# Mutating a nanobody against a DUF3293 protein

The target is a DUF3293 domain-containing protein from Actinomycetota, possibly just one domain of it: MASAYGSDEIWEVFDDSIVRIRVAPERWITYGVDPCPYPEPLFGVTGWNPGEERPLDDNERANDRLAERLRAEGIEHVDAVGSAPDHSWSEPGFVLIGTDRATALRLAREFGQLAIHEMTRGRLGVVKTGITTPDAE

The starting binder is a nanobody (VHH): QVQLQESGGGLVQAGGSLRLSCAVSGITFDRATLYWYRQAPGKQRELVAIILRNGEAKYADSAKGRFTISRDNTKNTVYLQMDNLKPEDTAVYYCNALRRGVHYWGQGTQVTVSS

Here is the predicted structure of the unmutated complex.
């Protein structure tokens, strides 16, 4: 994942990714594989690696800020992890519950993210935020 | 119409081998991630192996060193070579393909390992 930032390859990485969702303190599911208890549509949003790989501490602080923003806006959310199918890379984030695409896109843009995931009917869709990297232009 | 059809299951003695096949149609096979899952009676379905588009493979701990996942993009087929089989490998084995955010499932093939 990190090596694809700054190129069109990143879109294939997003298309091939999976999302695991925390459904209980010690239980995670894979969206589209396991039953999901949350009402759809669901949105995956992260503060991790905004358009480029970032240091771990920066990523953790960004996710803390995103979580604080979600709480401040009253948006229900649970922990989630976007990853490669084989888990060779992982990006912690959140699944937003009971909100809409426009809200998820707004938050993702504020956190510099290239895409969000939209989850409906077992499909993990990629929705572009419209943010580009300087190298991609 | 997406179709995944497993074959190659059956009854085998402990220590034996089986090769499972899964023929896939209706998706762009060479861009899909392929999986084998299994489900034993009374247990949750579990991941056995993954093979990525570029041919890289990963295995659950229970399968490492005994099972080999492979793919043939000219035949749109994914395989699971299972060696040194044990009674605890008894399960229905499911083929799964991930393409563009959707998981597609086969109907499963029974593997029974007798002691």
């Amino acid at each position: 994942m990190a090596s694809a930032y700054g190129s069109d390859e990143i879109w294939e990485v997003f298309d091939d990714s999976i999302v695991r969702i925390r459904v209980a303190p010690e239980r995670w599911i894979t969206y589209g594989v396991d039953p999901c208890p949350y009402p759809e549509p669901l949105f995956g949003v992260t503060g991790w690696n905004p358009g480029e790989e970032r240091p771990l501490d920066d990523n953790e602080r960004a996710n803390d800020r995103l979580a604080e923003r979600l709480r401040a806006e009253g948006i229900e959310h649970v922990d989630a992890v976007g990853s490669a199918p084989d888990h060779s890379w992982s990006e912690p984030g959140f699944v937003l519950i009971g909100t809409d695409r426009a809200t998820a896109l707004r938050l993702a843009r504020e956190f510099g993210q290239l895409a969000i995931h939209e989850m409906t009917r077992g499909r993990l869709g990629v929705v572009k935020t419209g943010i580009t990297t300087p190298d991609a232009e | 119409q997406v179709q995944l059809q497993e074959s190659g299951g059956g009854l085998v003695q402990a220590g034996g081998s089986l090769r499972l096949s899964c023929a896939v149609s209706g998706i762009t096979f060479d861009r899909a991630t392929l999986y084998w899952y299994r489900q034993a009676p009374g247990k949750q379905r579990e991941l056995v192996a993954i093979i990525l588009r570029n041919g890289e493979a990963k295995y659950a701990d229970s399968a490492k060193g005994r099972f080999t996942i492979s793919r043939d993009n000219t035949k749109n087929t994914v395989y699971l070579q299972m060696d040194n089989l044990k009674p605890e490998d008894t399960a229905v084995y499911y083929c799964n393909a991930l393409r563009r955010g959707v998981h597609y499932w086969g109907q499963g093939t029974q593997v029974t390992v007798s002691s």

The site includes the target's helical residues Glu12, Asp15 and Asp16, strand residues Ile18, Arg123 and Leu124, and loops bearing Gly32, Val33, Pro85, Asp86 and Arg121. Below, target residues are labelled as such and all others belong to the nanobody, numbered sequentially rather than by an antibody scheme.

Every structure, gain, loss and tie described here is computed, not measured. Each mutant is made from the running best and compared with it.

## p.Tyr35Arg + p.Leu98Val + p.Arg100Tyr

Tyr35 and Leu98 both graze target Ile18 and Pro85, while Arg100 in CDR3 forms a salt bridge with target Asp15. This mutant is predicted to impair binding severely, and it has no reliable pose. Losing the charge pair may contribute, as may placing arginine beside nonpolar residues.

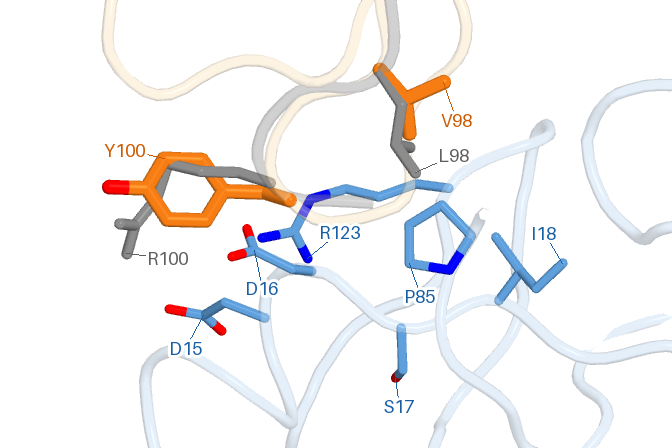
Mutations p.Arg100Tyr + p.Leu98Val overlaid on the earlier pose near target Asp15, Ile18 and Pro85, with old side chains gray, new ones orange and target residues blue. Throughout, dashed lines are the polar contacts of just the one model drawn; the description keeps to bonds found in a majority of the models.

## p.Ile50Lys + p.Arg100Leu + p.Gly101Ser

Ile50 rests against target Asp86, Arg100 pairs with target Asp15, and Gly101 makes a backbone-to-backbone hydrogen bond with target Leu124. The mutant ranks far lower, with no dependable placement. Backbone pairing brings chains close, so even serine might crowd position 101, though any of the three mutations could be responsible.

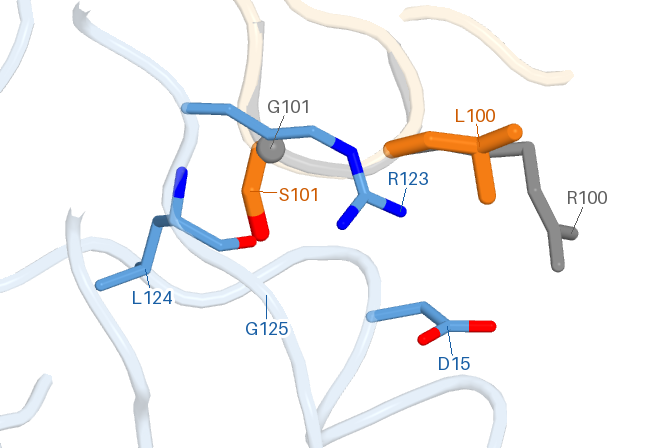
Mutations p.Gly101Ser + p.Arg100Leu overlaid on the earlier pose beside target Asp15, Arg123 and Leu124.

## p.Tyr35Glu + p.Ile50Val + p.Val102Leu

Tyr35 skims target Ile18 and Pro85, Ile50 contacts target Asp86, and Val102 lies against target Arg123. The ranking is essentially unchanged, so the starting design remains the running best.

Glu35 brushes only target Pro85, Val50 meets target Pro85 and Asp86, and Leu102 adds target Gly122. Arg100 and Gly101 gain backbone hydrogen bonds, but Lys58 loses its salt bridge to target Asp86. These changes may offset one another.

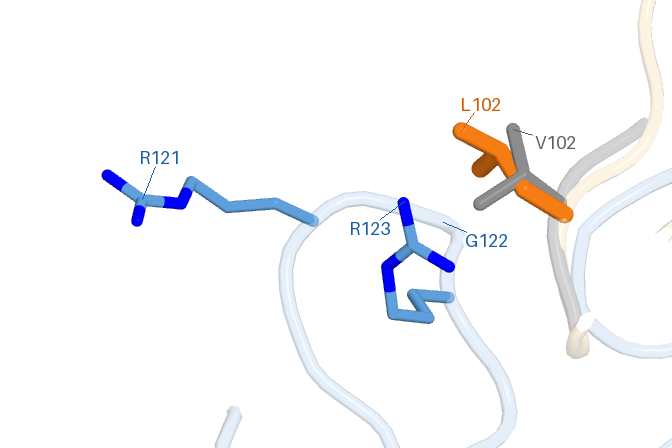
Mutation p.Val102Leu beside target Arg121, Gly122 and Arg123.

## p.Asp30Ser + p.Val102Arg

Asp30 in CDR1 has no stable partner, and Val102 leans on target Arg123. The pair is predicted to improve binding and becomes the running best.

Arg102 keeps that packing and hydrogen-bonds to the backbone of target Arg121, while the backbone of Arg100 bonds to target Arg123. Arginine's long stem and polar tip plausibly serve both purposes despite the neighbouring positive charge. Ser30 makes no lasting contact, but removing an acid could also help at this acidic site.

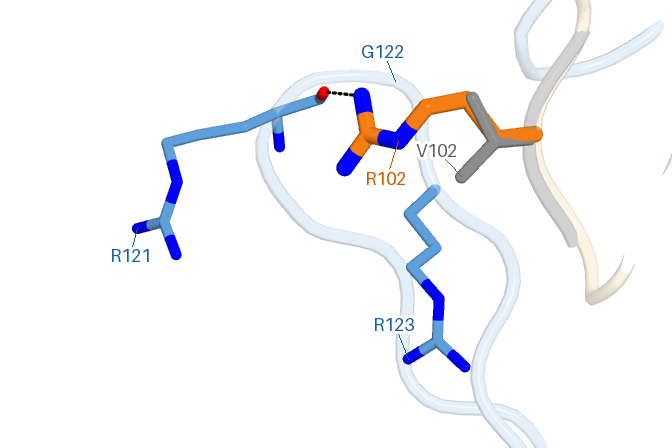
Mutation p.Val102Arg alongside target Arg121, Gly122 and Arg123.

## p.Thr33Asp + p.Arg53Lys + p.Lys58Ile

Thr33 sits against target Pro85. In CDR2, Arg53 forms salt bridges with target Glu12 and Asp16, and Lys58 with target Asp86. This mutant underperforms badly in silico and yields no trustworthy complex. Adding an acid while removing a base probably suits the acidic surface poorly.

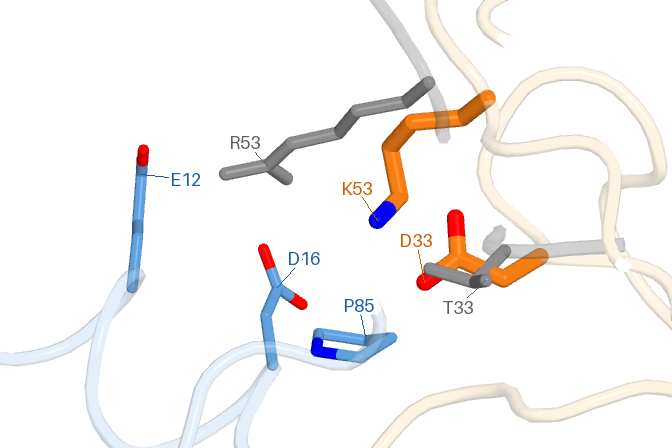
Mutations p.Arg53Lys + p.Thr33Asp with target Glu12, Asp16 and Pro85.

## p.Ile50Tyr + p.Arg102Lys

Ile50 now only brushes target Pro85 and Asp86, while Arg102 engages target Arg121 and Arg123. The rank falls sharply, and the pose is uncertain. Tyrosine may be too bulky where the smaller valine was accommodated, or lysine may not reproduce arginine's hydrogen bonding.

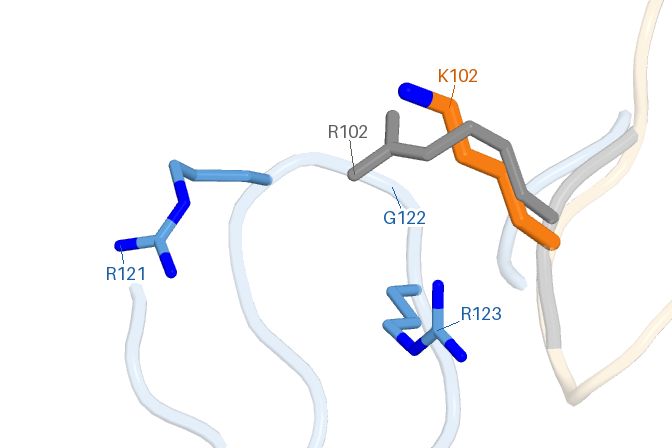
Mutation p.Arg102Lys near target Arg121, Gly122 and Arg123.

## p.Glu56Trp + p.Leu98Met

Glu56 lies near the like-charged target Asp86, and Leu98 lightly touches target Asp16, Ser17, Ile18 and Pro85. A large loss of binding is predicted, without a credible pose. The old contacts do not explain this, since removing a repulsion would ordinarily help.

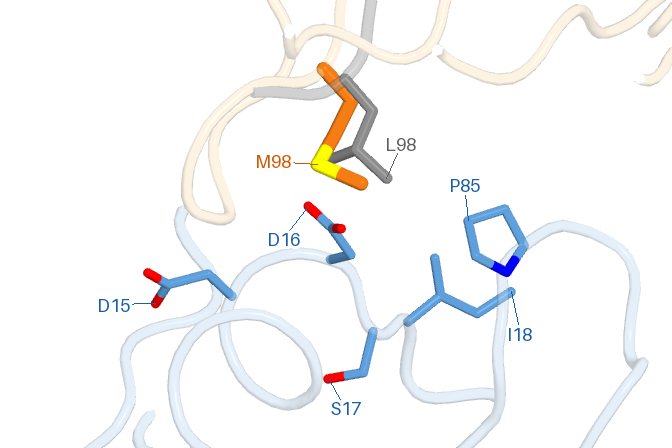
Mutation p.Leu98Met near target Asp16, Ser17, Ile18 and Pro85.

## p.Thr33Lys + p.Leu52Tyr + p.Gly101Trp

Thr33 and Leu52 both pack against target Pro85, with Leu52 also meeting target Asp86. Gly101 pairs with the backbone of target Leu124. The mutant ranks far below the running best and cannot be placed reliably. All three side chains grow at close contacts, making crowding a reasonable explanation.

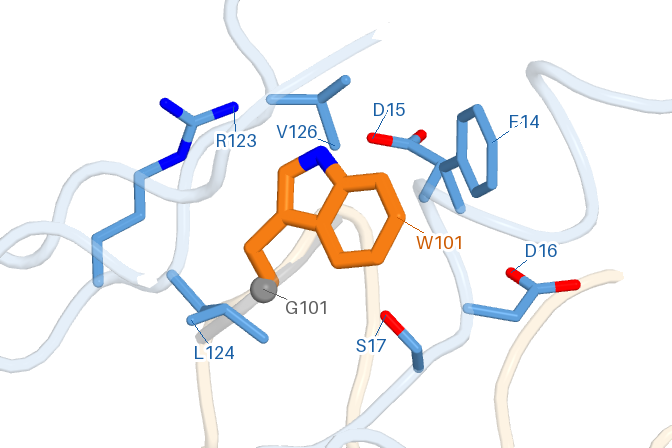
Mutation p.Gly101Trp overlaid on the earlier pose among target Phe14, Asp15, Arg123 and Leu124.

## p.Ala32Ser + p.Arg53Lys + p.Arg100Lys

Ala32 has no consistent contact, Arg53 bridges target Glu12 and Asp16, and Arg100 bonds through its backbone to target Arg123. This combination outperforms the running best in silico and replaces it.

Both lysines retain those interactions, Ser32 finds no partner, and Lys58 loses its salt bridge, so the contacts leave the gain unexplained. Lys53 is evidently acceptable here, which shifts suspicion for the earlier loss toward p.Thr33Asp or p.Lys58Ile.

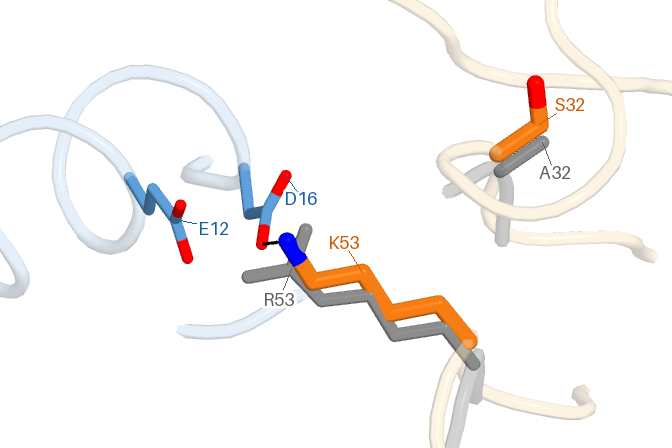
Mutations p.Arg53Lys + p.Ala32Ser with target Glu12 and Asp16.

## p.Lys100Phe + p.Gly101Pro + p.Arg102Tyr

These consecutive CDR3 residues hydrogen-bond to target Arg123, Leu124 and Arg121, respectively. Replacing them is predicted to impair binding greatly, and no convincing pose emerges. Proline lacks a backbone NH and restricts the loop, which could disrupt the pairing. Two positive charges disappear as well.

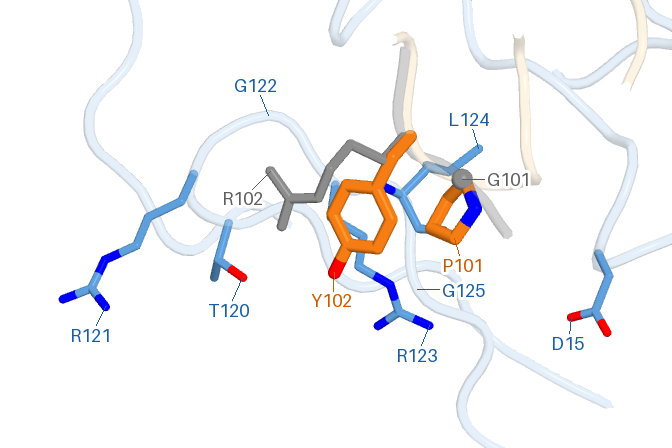
Mutations p.Gly101Pro + p.Arg102Tyr overlaid on the earlier pose near target Arg121, Arg123 and Leu124.

## p.Lys58Tyr + p.Gly101Trp

Lys58 lies against target Asp86 and hydrogen-bonds to its backbone, while Gly101 bonds to target Leu124. The mutant ranks much lower, with its placement unresolved. Tryptophan may again overfill position 101, although losing Lys58 could matter too.

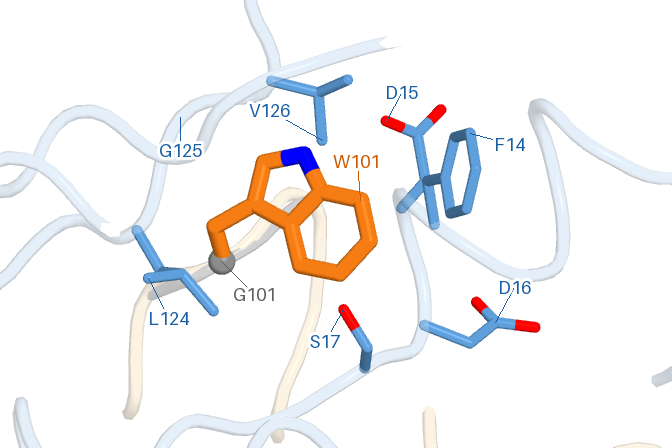
Mutation p.Gly101Trp overlaid on the earlier pose beside target Phe14, Asp15 and Leu124.

## p.Leu52Met + p.His103Lys

Leu52 covers target Pro85 and Asp86, and His103 covers target Gly32 and Val33. In silico, the pair underperforms by a wide margin and gives no reliable pose. A flexible, charged lysine may be a poor substitute for a ring on this nonpolar patch.

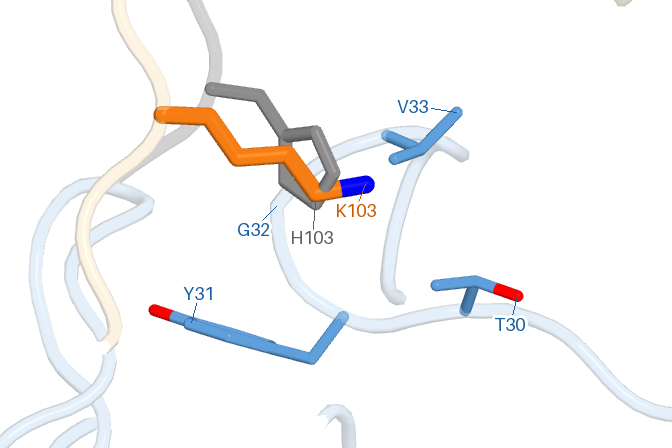
Mutation p.His103Lys next to target Tyr31, Gly32 and Val33.

## p.Arg31Lys + p.Leu52Met

Arg31 forms a salt bridge with target Glu12, and Leu52 contacts target Pro85 and Asp86. The mutant ranks higher and is carried forward as the running best.

Lys31 gives up the bridge and merely grazes target Asp16, while Met52 keeps both contacts. Flexible methionine might fit more comfortably, but the contacts show no clear cause. Its presence here points to p.His103Lys as the likelier problem in the preceding mutant.

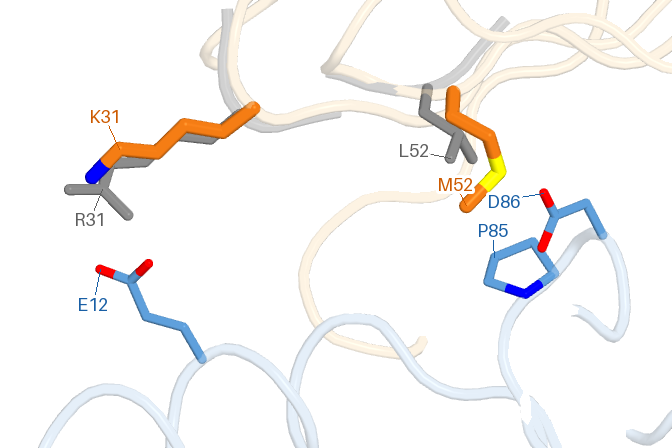
Mutations p.Leu52Met + p.Arg31Lys with target Glu12, Pro85 and Asp86.

## p.Leu98Met + p.Gly101Asp

Leu98 skims target Asp16, Ser17, Ile18 and Pro85, and Gly101 holds the backbone of target Leu124. Predicted binding drops steeply, leaving no dependable pose. Aspartate would add bulk and negative charge near target Asp15. However, Met98 has now appeared in two heavy losses and cannot be excused.

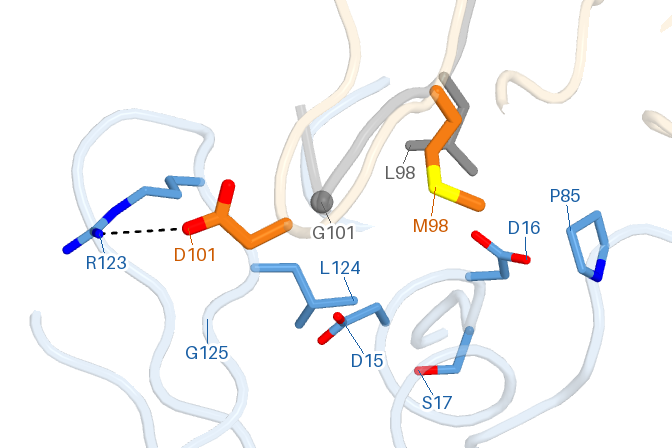
Mutations p.Gly101Asp + p.Leu98Met near target Asp15, Pro85 and Leu124.

## p.Tyr35Arg + p.Gly101Ala

Tyr35 makes light contact with target Ile18 and Pro85, and Gly101 pairs with target Leu124. This mutant underperforms severely in silico, with no settled placement. Even a methyl group may be too much at position 101, though Arg35 also featured in an earlier large loss.

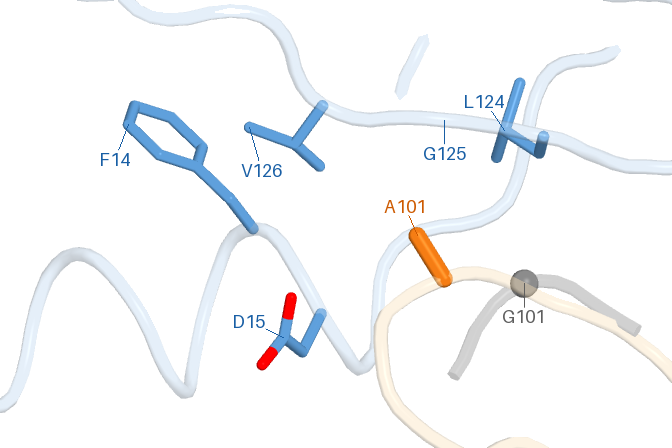
Mutation p.Gly101Ala among target Phe14, Asp15 and Leu124.

## p.Ser30Glu + p.Lys53Arg + p.Lys100Arg

Ser30 has no steady partner, Lys53 now pairs only with target Asp16, and the backbone of Lys100 bonds to target Arg123. The mutant ranks lower and is not kept.

Yet Arg53 regains target Glu12, and Arg100 adds a salt bridge to target Asp15. Glu30 makes no lasting contact but might be repelled from a distance, or lysines may simply suit this interface better. More salt bridges do not guarantee a higher rank.

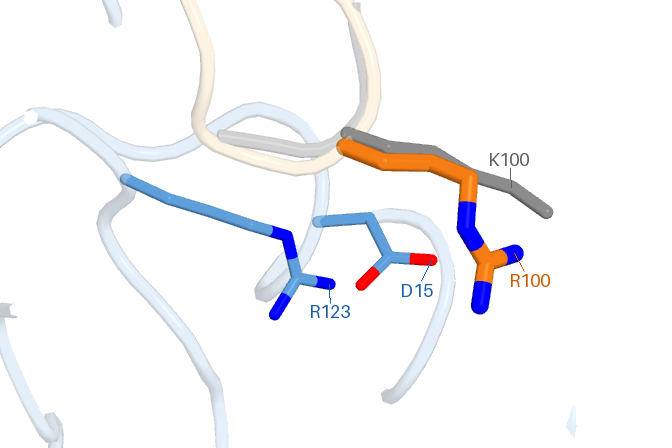
Mutation p.Lys100Arg with target Asp15 and Arg123.

## The resulting design

The overall best carries p.Asp30Ser + p.Arg31Lys + p.Ala32Ser + p.Leu52Met + p.Arg53Lys + p.Arg100Lys + p.Val102Arg. It ranks far above the starting nanobody, and its interface is confidently predicted.

Its sequence is: QVQLQESGGGLVQAGGSLRLSCAVSGITFSKSTLYWYRQAPGKQRELVAIIMKNGEAKYADSAKGRFTISRDNTKNTVYLQMDNLKPEDTAVYYCNALRKGRHYWGQGTQVTVSS

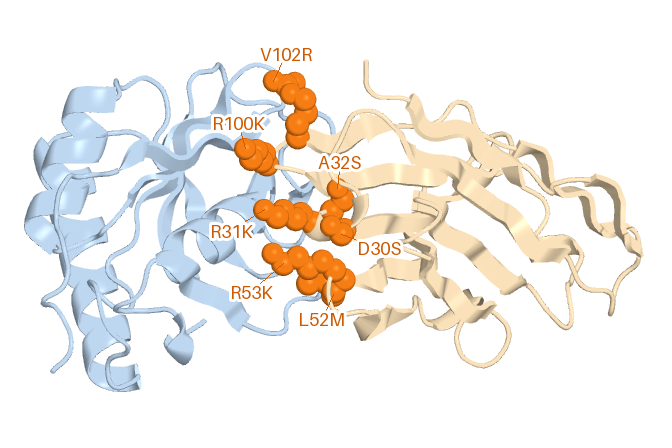
The final complex, with the target pale blue, the binder pale orange and side chains that differ from the start as orange spheres.

## What this target wants

Because mutations always came in groups, preferences at single positions are inferences. The predictions favor a CDR3 that hydrogen-bonds along the target strand: the Lys100 backbone to target Arg123, Gly101 to target Leu124, and the long Arg102 side chain to the backbone of target Arg121. Every mutant replacing Gly101 ranks far lower.

Toward the target's acids, they favor positive side chains, with Lys53 at target Asp16 and Lys58 at target Asp86, and a neutral residue at position 30. Target Pro85 appears to suit a compact Thr33 and a nonaromatic, hydrophobic Met52. Around target Val33, His103 and framework Tyr37 supply packing, while framework Arg45 bonds to the backbone.

The predictions argue against charge at 33 or 103, arginine at 35, aromatic bulk at 50 or 52, replacing Leu98, and removing the positive charge at 58 or 100. They favor preserving close fit and backbone pairing over collecting extra salt bridges.